Student: The target is the bacterial activator of 2-hydroxyglutaryl-CoA dehydratase, possibly just one domain.

Target: MHQFLVGLDIGSTTVKAIVVDAATDKTIWQDYQRHETRQPEKVLEFLRRMEADAGIAAGNTRIFVTGSGGGTIAEMIGAKFVQEVHAVPRRREAPS

Starting antibody Fv, numbered sequentially along each chain: VH: EVQLVESGGGLVQPKGSLKLSCAASGFTFSNYWMNWVRQAPGKGLEWVARIKGKANNYVTYYADSVKDRFTISRDDSQSMLYLQMNNLKTEDTAMYYCVRNGKPYWGQGTSVTVSS VL: DIQMTQSPASLSASVGETVTITCRASGNIYRSLAWFQQKQGKSPQLLVYNANNLADGVPSRFSGSGSGTQYSLKINSLQPEDFGSYYCQHNDPESLTFGGGTKLEIK

Where is the site?

Tutor: It spans target strands around F4, D21 and W29 to Q33, a helix from E45 to A54, and neighboring loops. All structures and binding outcomes here are computed predictions, not measurements.

Student: Do heavy N31A and light N52R make a better or a worse binder?

Tutor: A far better one, by prediction. In light CDR-L2, N52 only grazes the target, whereas R52 forms a salt bridge with target D31, which light R31 gives up, and hydrogen-bonds to the target's Y32 backbone. Heavy A31 keeps target F4 and adds Q3. Arginine's reach and charge plausibly help, though the changes come together. Both enter the parent, the best design so far.

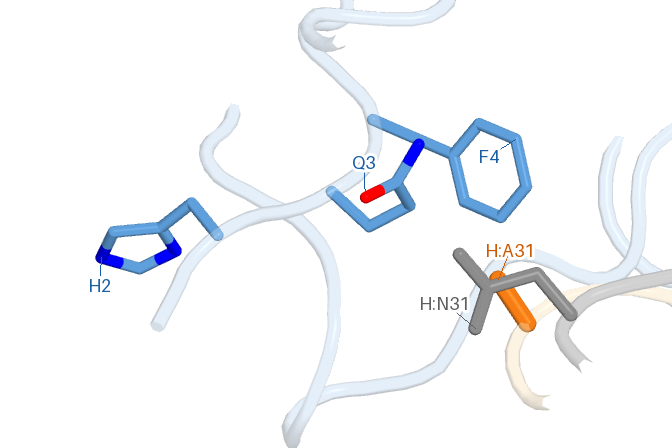
Heavy N31A beside target H2, Q3 and F4, with the old side chain gray, the new one orange and target residues blue. Only one of the repeated predictions is pictured each time, with dashes for its possible hydrogen bonds; only those that persist from model to model count as bonds in the text.

Student: Do heavy Y32F and light R52N bring stronger binding than the parent's?

Tutor: No, predicted binding weakens sharply. Heavy F32 still rests on target F4 but lacks the hydroxyl that bonds to D21. Light N52 has no lasting contact, although light R31 recovers the bridge to target D31. Either loss could be responsible.

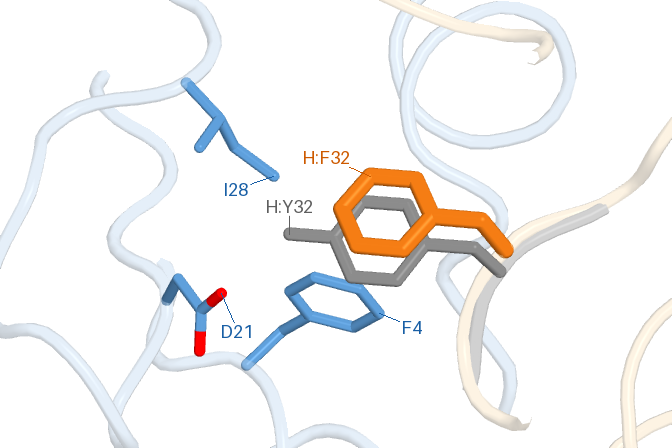
Heavy Y32F with target F4, D21 and I28.

Student: Where does heavy G102A land relative to the parent?

Tutor: Above it in the predictions, so it carries forward. This CDR-H3 position trades a backbone hydrogen bond with target D53 for packing on A54, and heavy K103 gains a bond to the target's T27 backbone. The added methyl may fill a small gap or steady the loop.

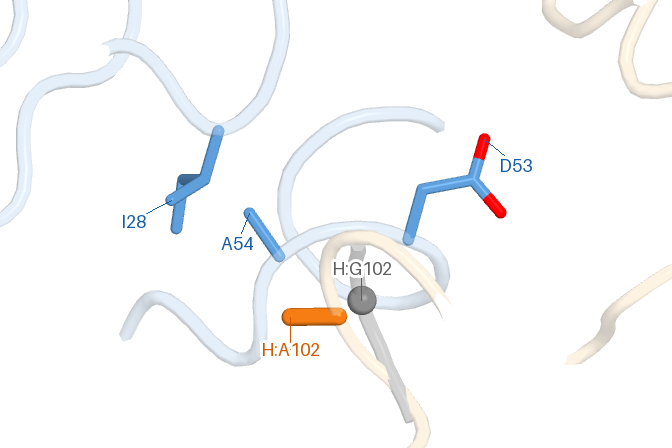
Heavy G102A near target I28, D53 and A54.

Student: Where does heavy Y32S with light R31P, R52Y and N91L stand?

Tutor: Far behind the parent, as modeled, and with no reliable pose. In the parent, heavy Y32 bonds to target D21, both light arginines pair with target D31, and light N91 bonds to A52 and D53. Stripping so much polar chemistry probably hurts, but the new contacts are unknown.

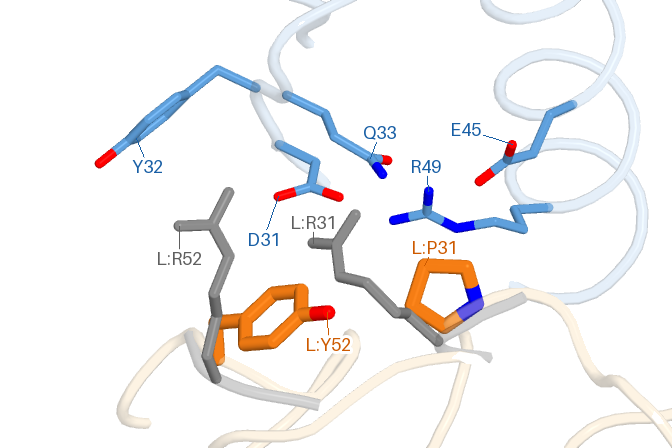
Light R31P and R52Y, laid onto the parent's pose, with target D31, Y32, Q33, E45 and R49.

Student: Could heavy T28H, W33H, N56Y and K103Y give a tighter hold?

Tutor: Yes, a tighter hold is predicted, making this the new parent. Heavy Y56 in CDR-H2 lies along target G55 to A57 and bonds to the I56 backbone, where asparagine hardly reached. Heavy H33 swaps some of tryptophan's packing for a bond to the target's E51 backbone. Heavy H28 meets target Q3, and heavy Y103 packs against K26 and I28, giving up the T27 bond. Broader coverage may explain the gain, but no single change can claim it.

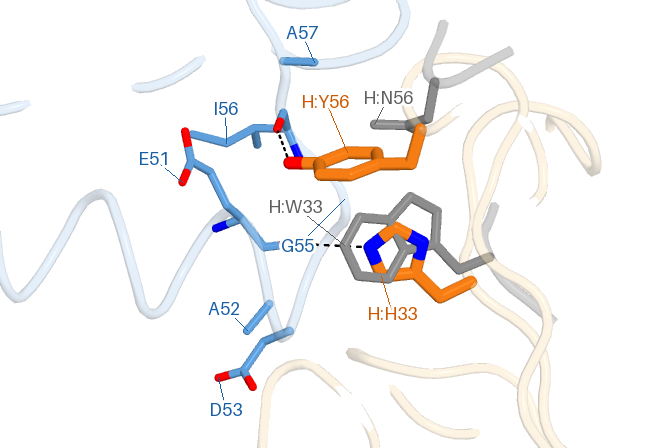
Heavy W33H and N56Y along target E51 to A57.

Student: Is the binder better or worse with light N50H and N53R?

Tutor: Much worse, the prediction says. Light H50 exchanges a hydrogen bond to target R49 for bonds to W29 and D53. Light R53 leaves target Q30 to pair with D31, while light R31 loses that bridge. The arginines may be competing for one carboxylate.

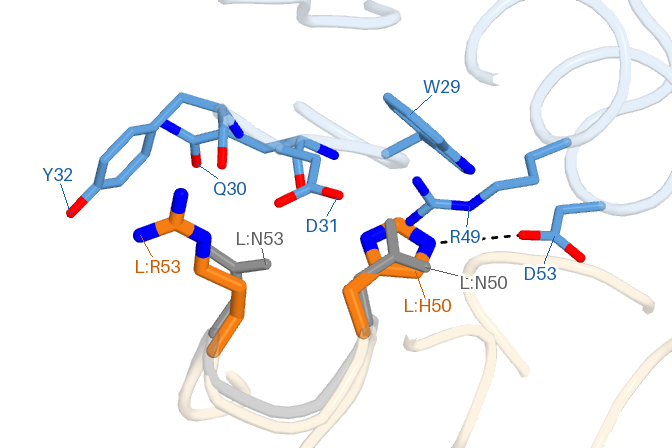
Light N50H and N53R among target W29 to Y32, R49 and D53.

Student: Do heavy Y56M and light Y49W strengthen binding?

Tutor: No, computed binding falls steeply. Heavy M56 touches target E51, abandoning the G55 to A57 loop and its backbone bond. In the light framework, W49 extends packing to target I28 but loses tyrosine's bond to Q30. Extra hydrophobic contact apparently cannot offset the losses.

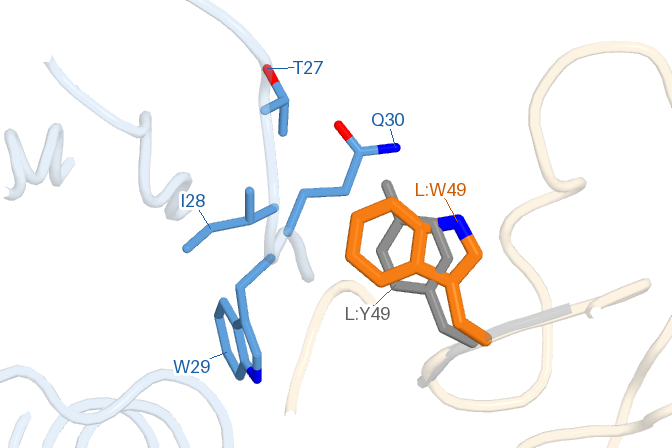
Light Y49W against target T27 to Q30.

Student: Where does light R31I land?

Tutor: Below the parent in predicted binding. In CDR-L1, R31 bridges to target D31 and E45 and bonds to Q33, despite the like charge of target R49 nearby. Isoleucine only packs on R49. Those polar partners seem worth more than relieving the repulsion.

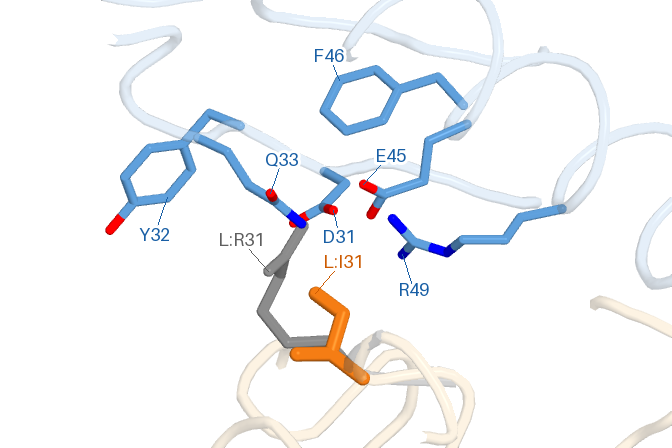
Light R31I with target D31, Q33, E45 and R49.

Student: Where do heavy Y32W and light N91Q stand against the parent?

Tutor: Level with it by prediction, so the parent stays. Heavy W32 keeps target F4 and I28, and packs on D21 instead of bonding to it. Light Q91 retains a bond to target D53 but loses the A52 backbone, while light S32 gains one to R49. These similar residues seem tolerated, unless their effects cancel.

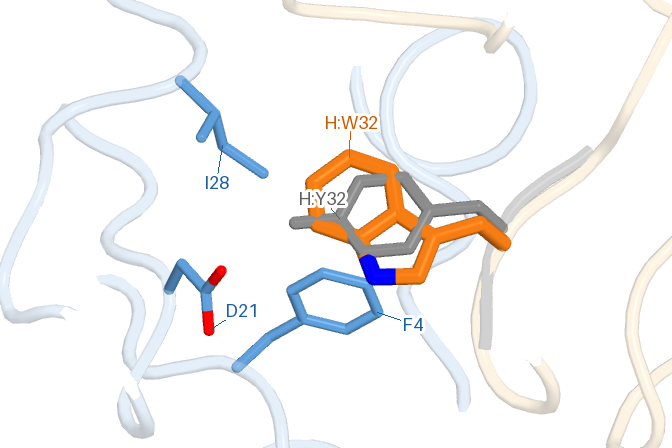
Heavy Y32W beside target F4, D21 and I28.

Student: Could heavy R50Y and light S32T tighten the hold?

Tutor: No, the modeled hold is looser. Both start with little or no contact and gain hydrogen bonds, heavy Y50 to the target's A52 backbone and light T32 to R49. However, light N91 loses its bonds to target A52 and D53, so the new bonds may come at the expense of established ones.

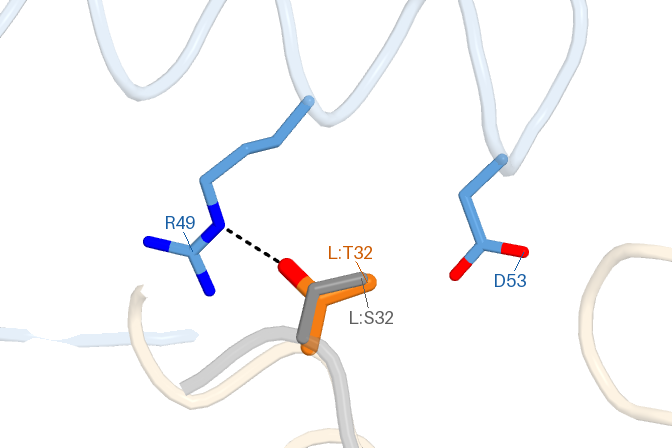
Light S32T near target R49 and D53.

Student: Do heavy G26Y, Y32W and Y56G with light N53E make a better or a worse binder?

Tutor: A worse one, as computed. Heavy Y26 finds no stable partner, heavy W32 keeps its packing but drops the bond to target D21, and heavy G56 lets go of the target loop. Light E53 loses the target's Q30 backbone and brings negative charge near D31. Lost packing and repulsion are both plausible causes.

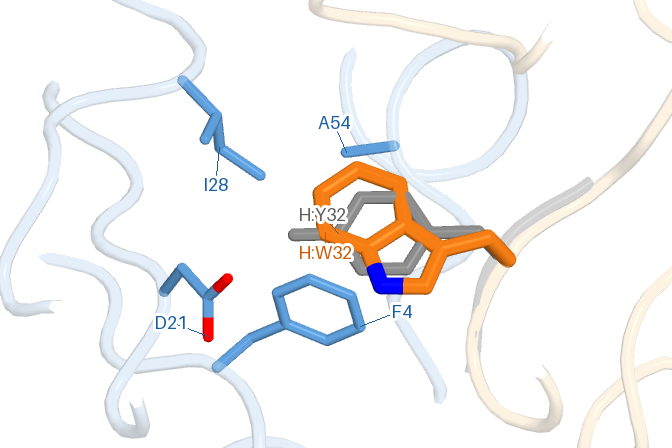
Heavy Y32W with target F4, D21, I28 and A54.

Student: Does heavy N101Y bring stronger binding?

Tutor: No, binding is predicted to weaken. Heavy N101 bonds to the backbone of target A52 and D53, whereas tyrosine merely brushes D53. A compact amide seems to fit this helix end better than a ring.

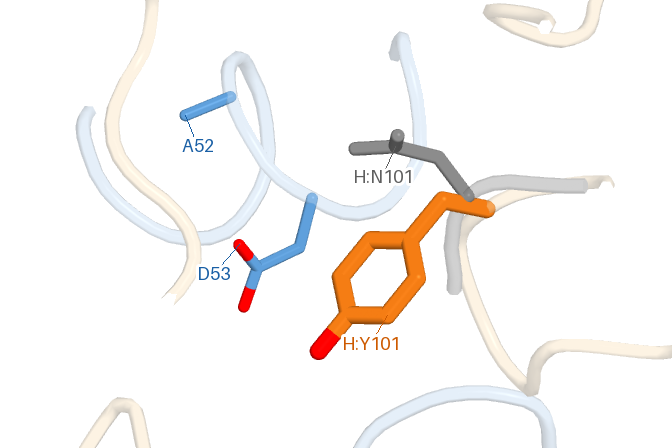
Heavy N101Y at target A52 and D53.

Student: Where does heavy Y103W land?

Tutor: Below the parent in the model. Tryptophan keeps target I28 but loses K26, and the salt bridge from light D56 to K26 disappears, as does the one from light R31 to target E45. The larger ring may unsettle its neighbors.

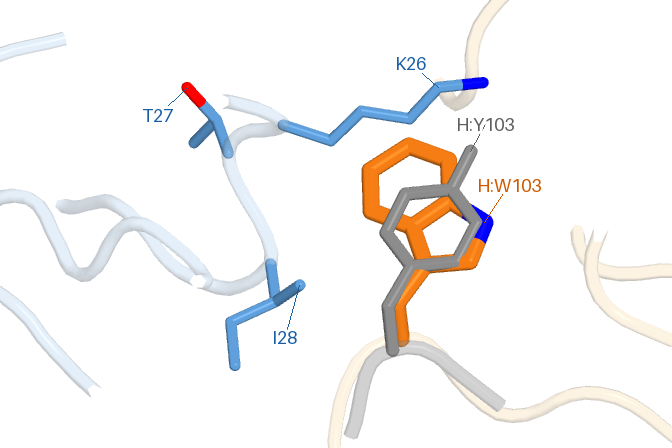
Heavy Y103W beside target K26, T27 and I28.

Student: Where does heavy A31Y and Y32E with light Y30F and Y49F stand?

Tutor: Far behind in the predictions, and no pose is trustworthy enough to show new contacts. In the parent, heavy A31 and Y32 cover target F4, light Y30 lies on E45, and light Y49 bonds to Q30. Glutamate near target D21 might repel, and tyrosine might crowd F4, but this is conjecture.

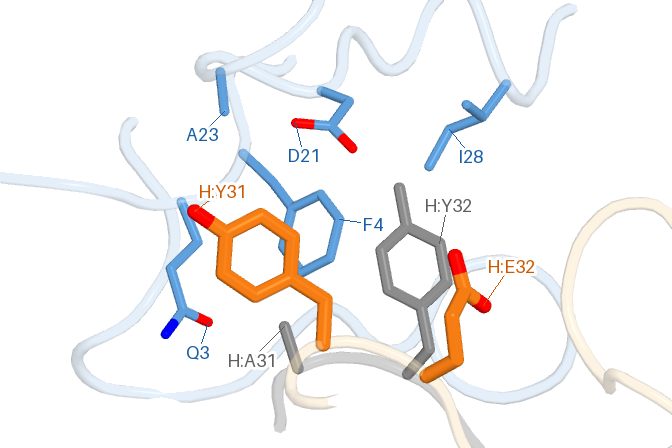
Heavy A31Y and Y32E with target Q3, F4, D21, A23 and I28.

Student: Could light Y49M give a tighter hold?

Tutor: No, the expected hold stays similar, and the parent remains. Methionine keeps target W29 but loses Q30, while heavy Y103 gains a backbone bond with target I28. Tyrosine's bond to Q30 therefore looks dispensable.

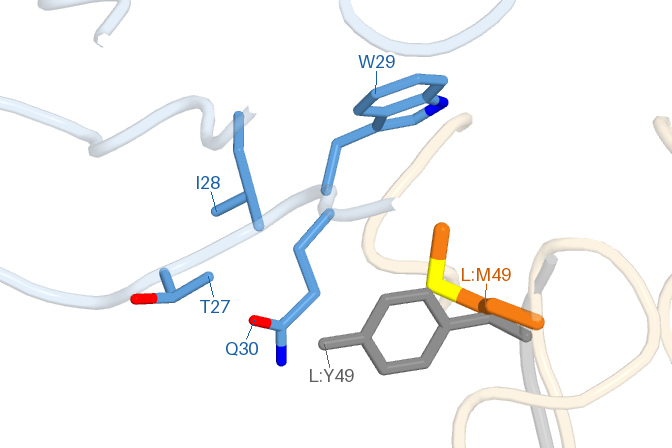
Light Y49M against target T27 to Q30.

Student: Is the binder better or worse with heavy A31S and light N53R?

Tutor: Worse, by prediction. Heavy S31 packs on target Q3 and F4 as alanine does. Light R53 bonds to target Q30 itself in place of its backbone, while light R31 loses its bridges to D31 and E45. The extra arginine may again disturb light R31, though no round tests it alone.

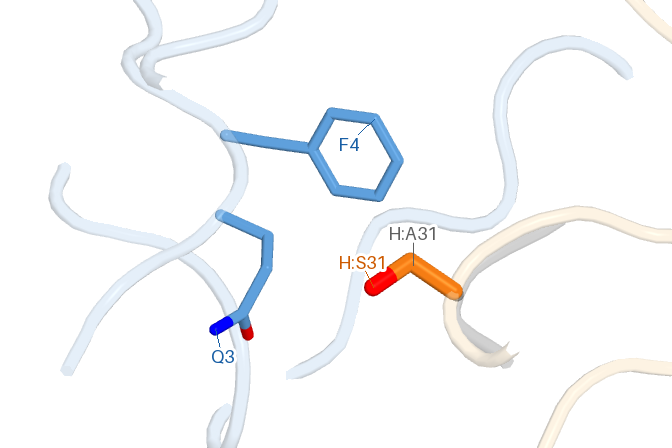
Heavy A31S beside target Q3 and F4.

Student: Which design is best overall?

Tutor: The parent from round five, predicted to bind far better than the start, with a confidently modeled interface. It carries heavy T28H, N31A, W33H, N56Y, G102A and K103Y, plus light N52R.

Its sequence: VH: EVQLVESGGGLVQPKGSLKLSCAASGFHFSAYHMNWVRQAPGKGLEWVARIKGKAYNYVTYYADSVKDRFTISRDDSQSMLYLQMNNLKTEDTAMYYCVRNAYPYWGQGTSVTVSS VL: DIQMTQSPASLSASVGETVTITCRASGNIYRSLAWFQQKQGKSPQLLVYNARNLADGVPSRFSGSGSGTQYSLKINSLQPEDFGSYYCQHNDPESLTFGGGTKLEIK

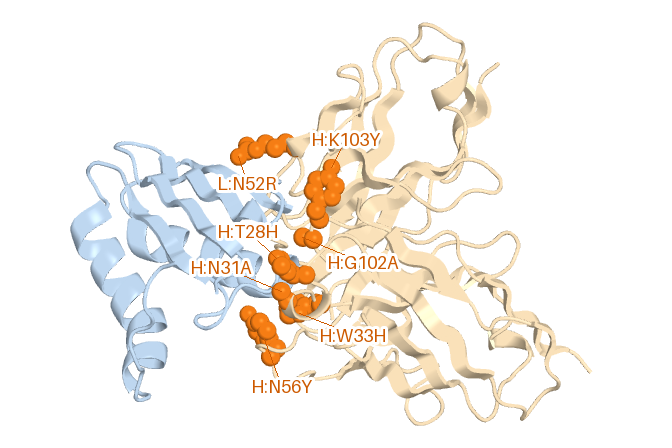
The whole final complex, with the target pale blue, the binder pale orange and side chains that differ from the start as orange spheres.

Student: What does this target want from a binder?

Tutor: The predictions favor arginines at light 31 and 52, facing the acidic patch of target D31 and E45. They favor asparagine at heavy 101 and an amide at light 91 for target A52 and D53, with alanine at heavy 102 and tyrosine at heavy 103 against target K26 and I28.

With less certainty, since these are only tested in combination, they favor alanine at heavy 31 and tyrosine or tryptophan at heavy 32 over target F4, histidines at heavy 28 and 33, tyrosine at heavy 56 along the G55 to A57 loop, and asparagines at light 50 and 53 for the Q30 backbone. Light 49 accepts tyrosine or methionine against target W29.

They argue against bulk at heavy 101, a larger ring at heavy 103, isoleucine at light 31, and probably either charge at light 53 or new hydrogen bonds that displace existing ones.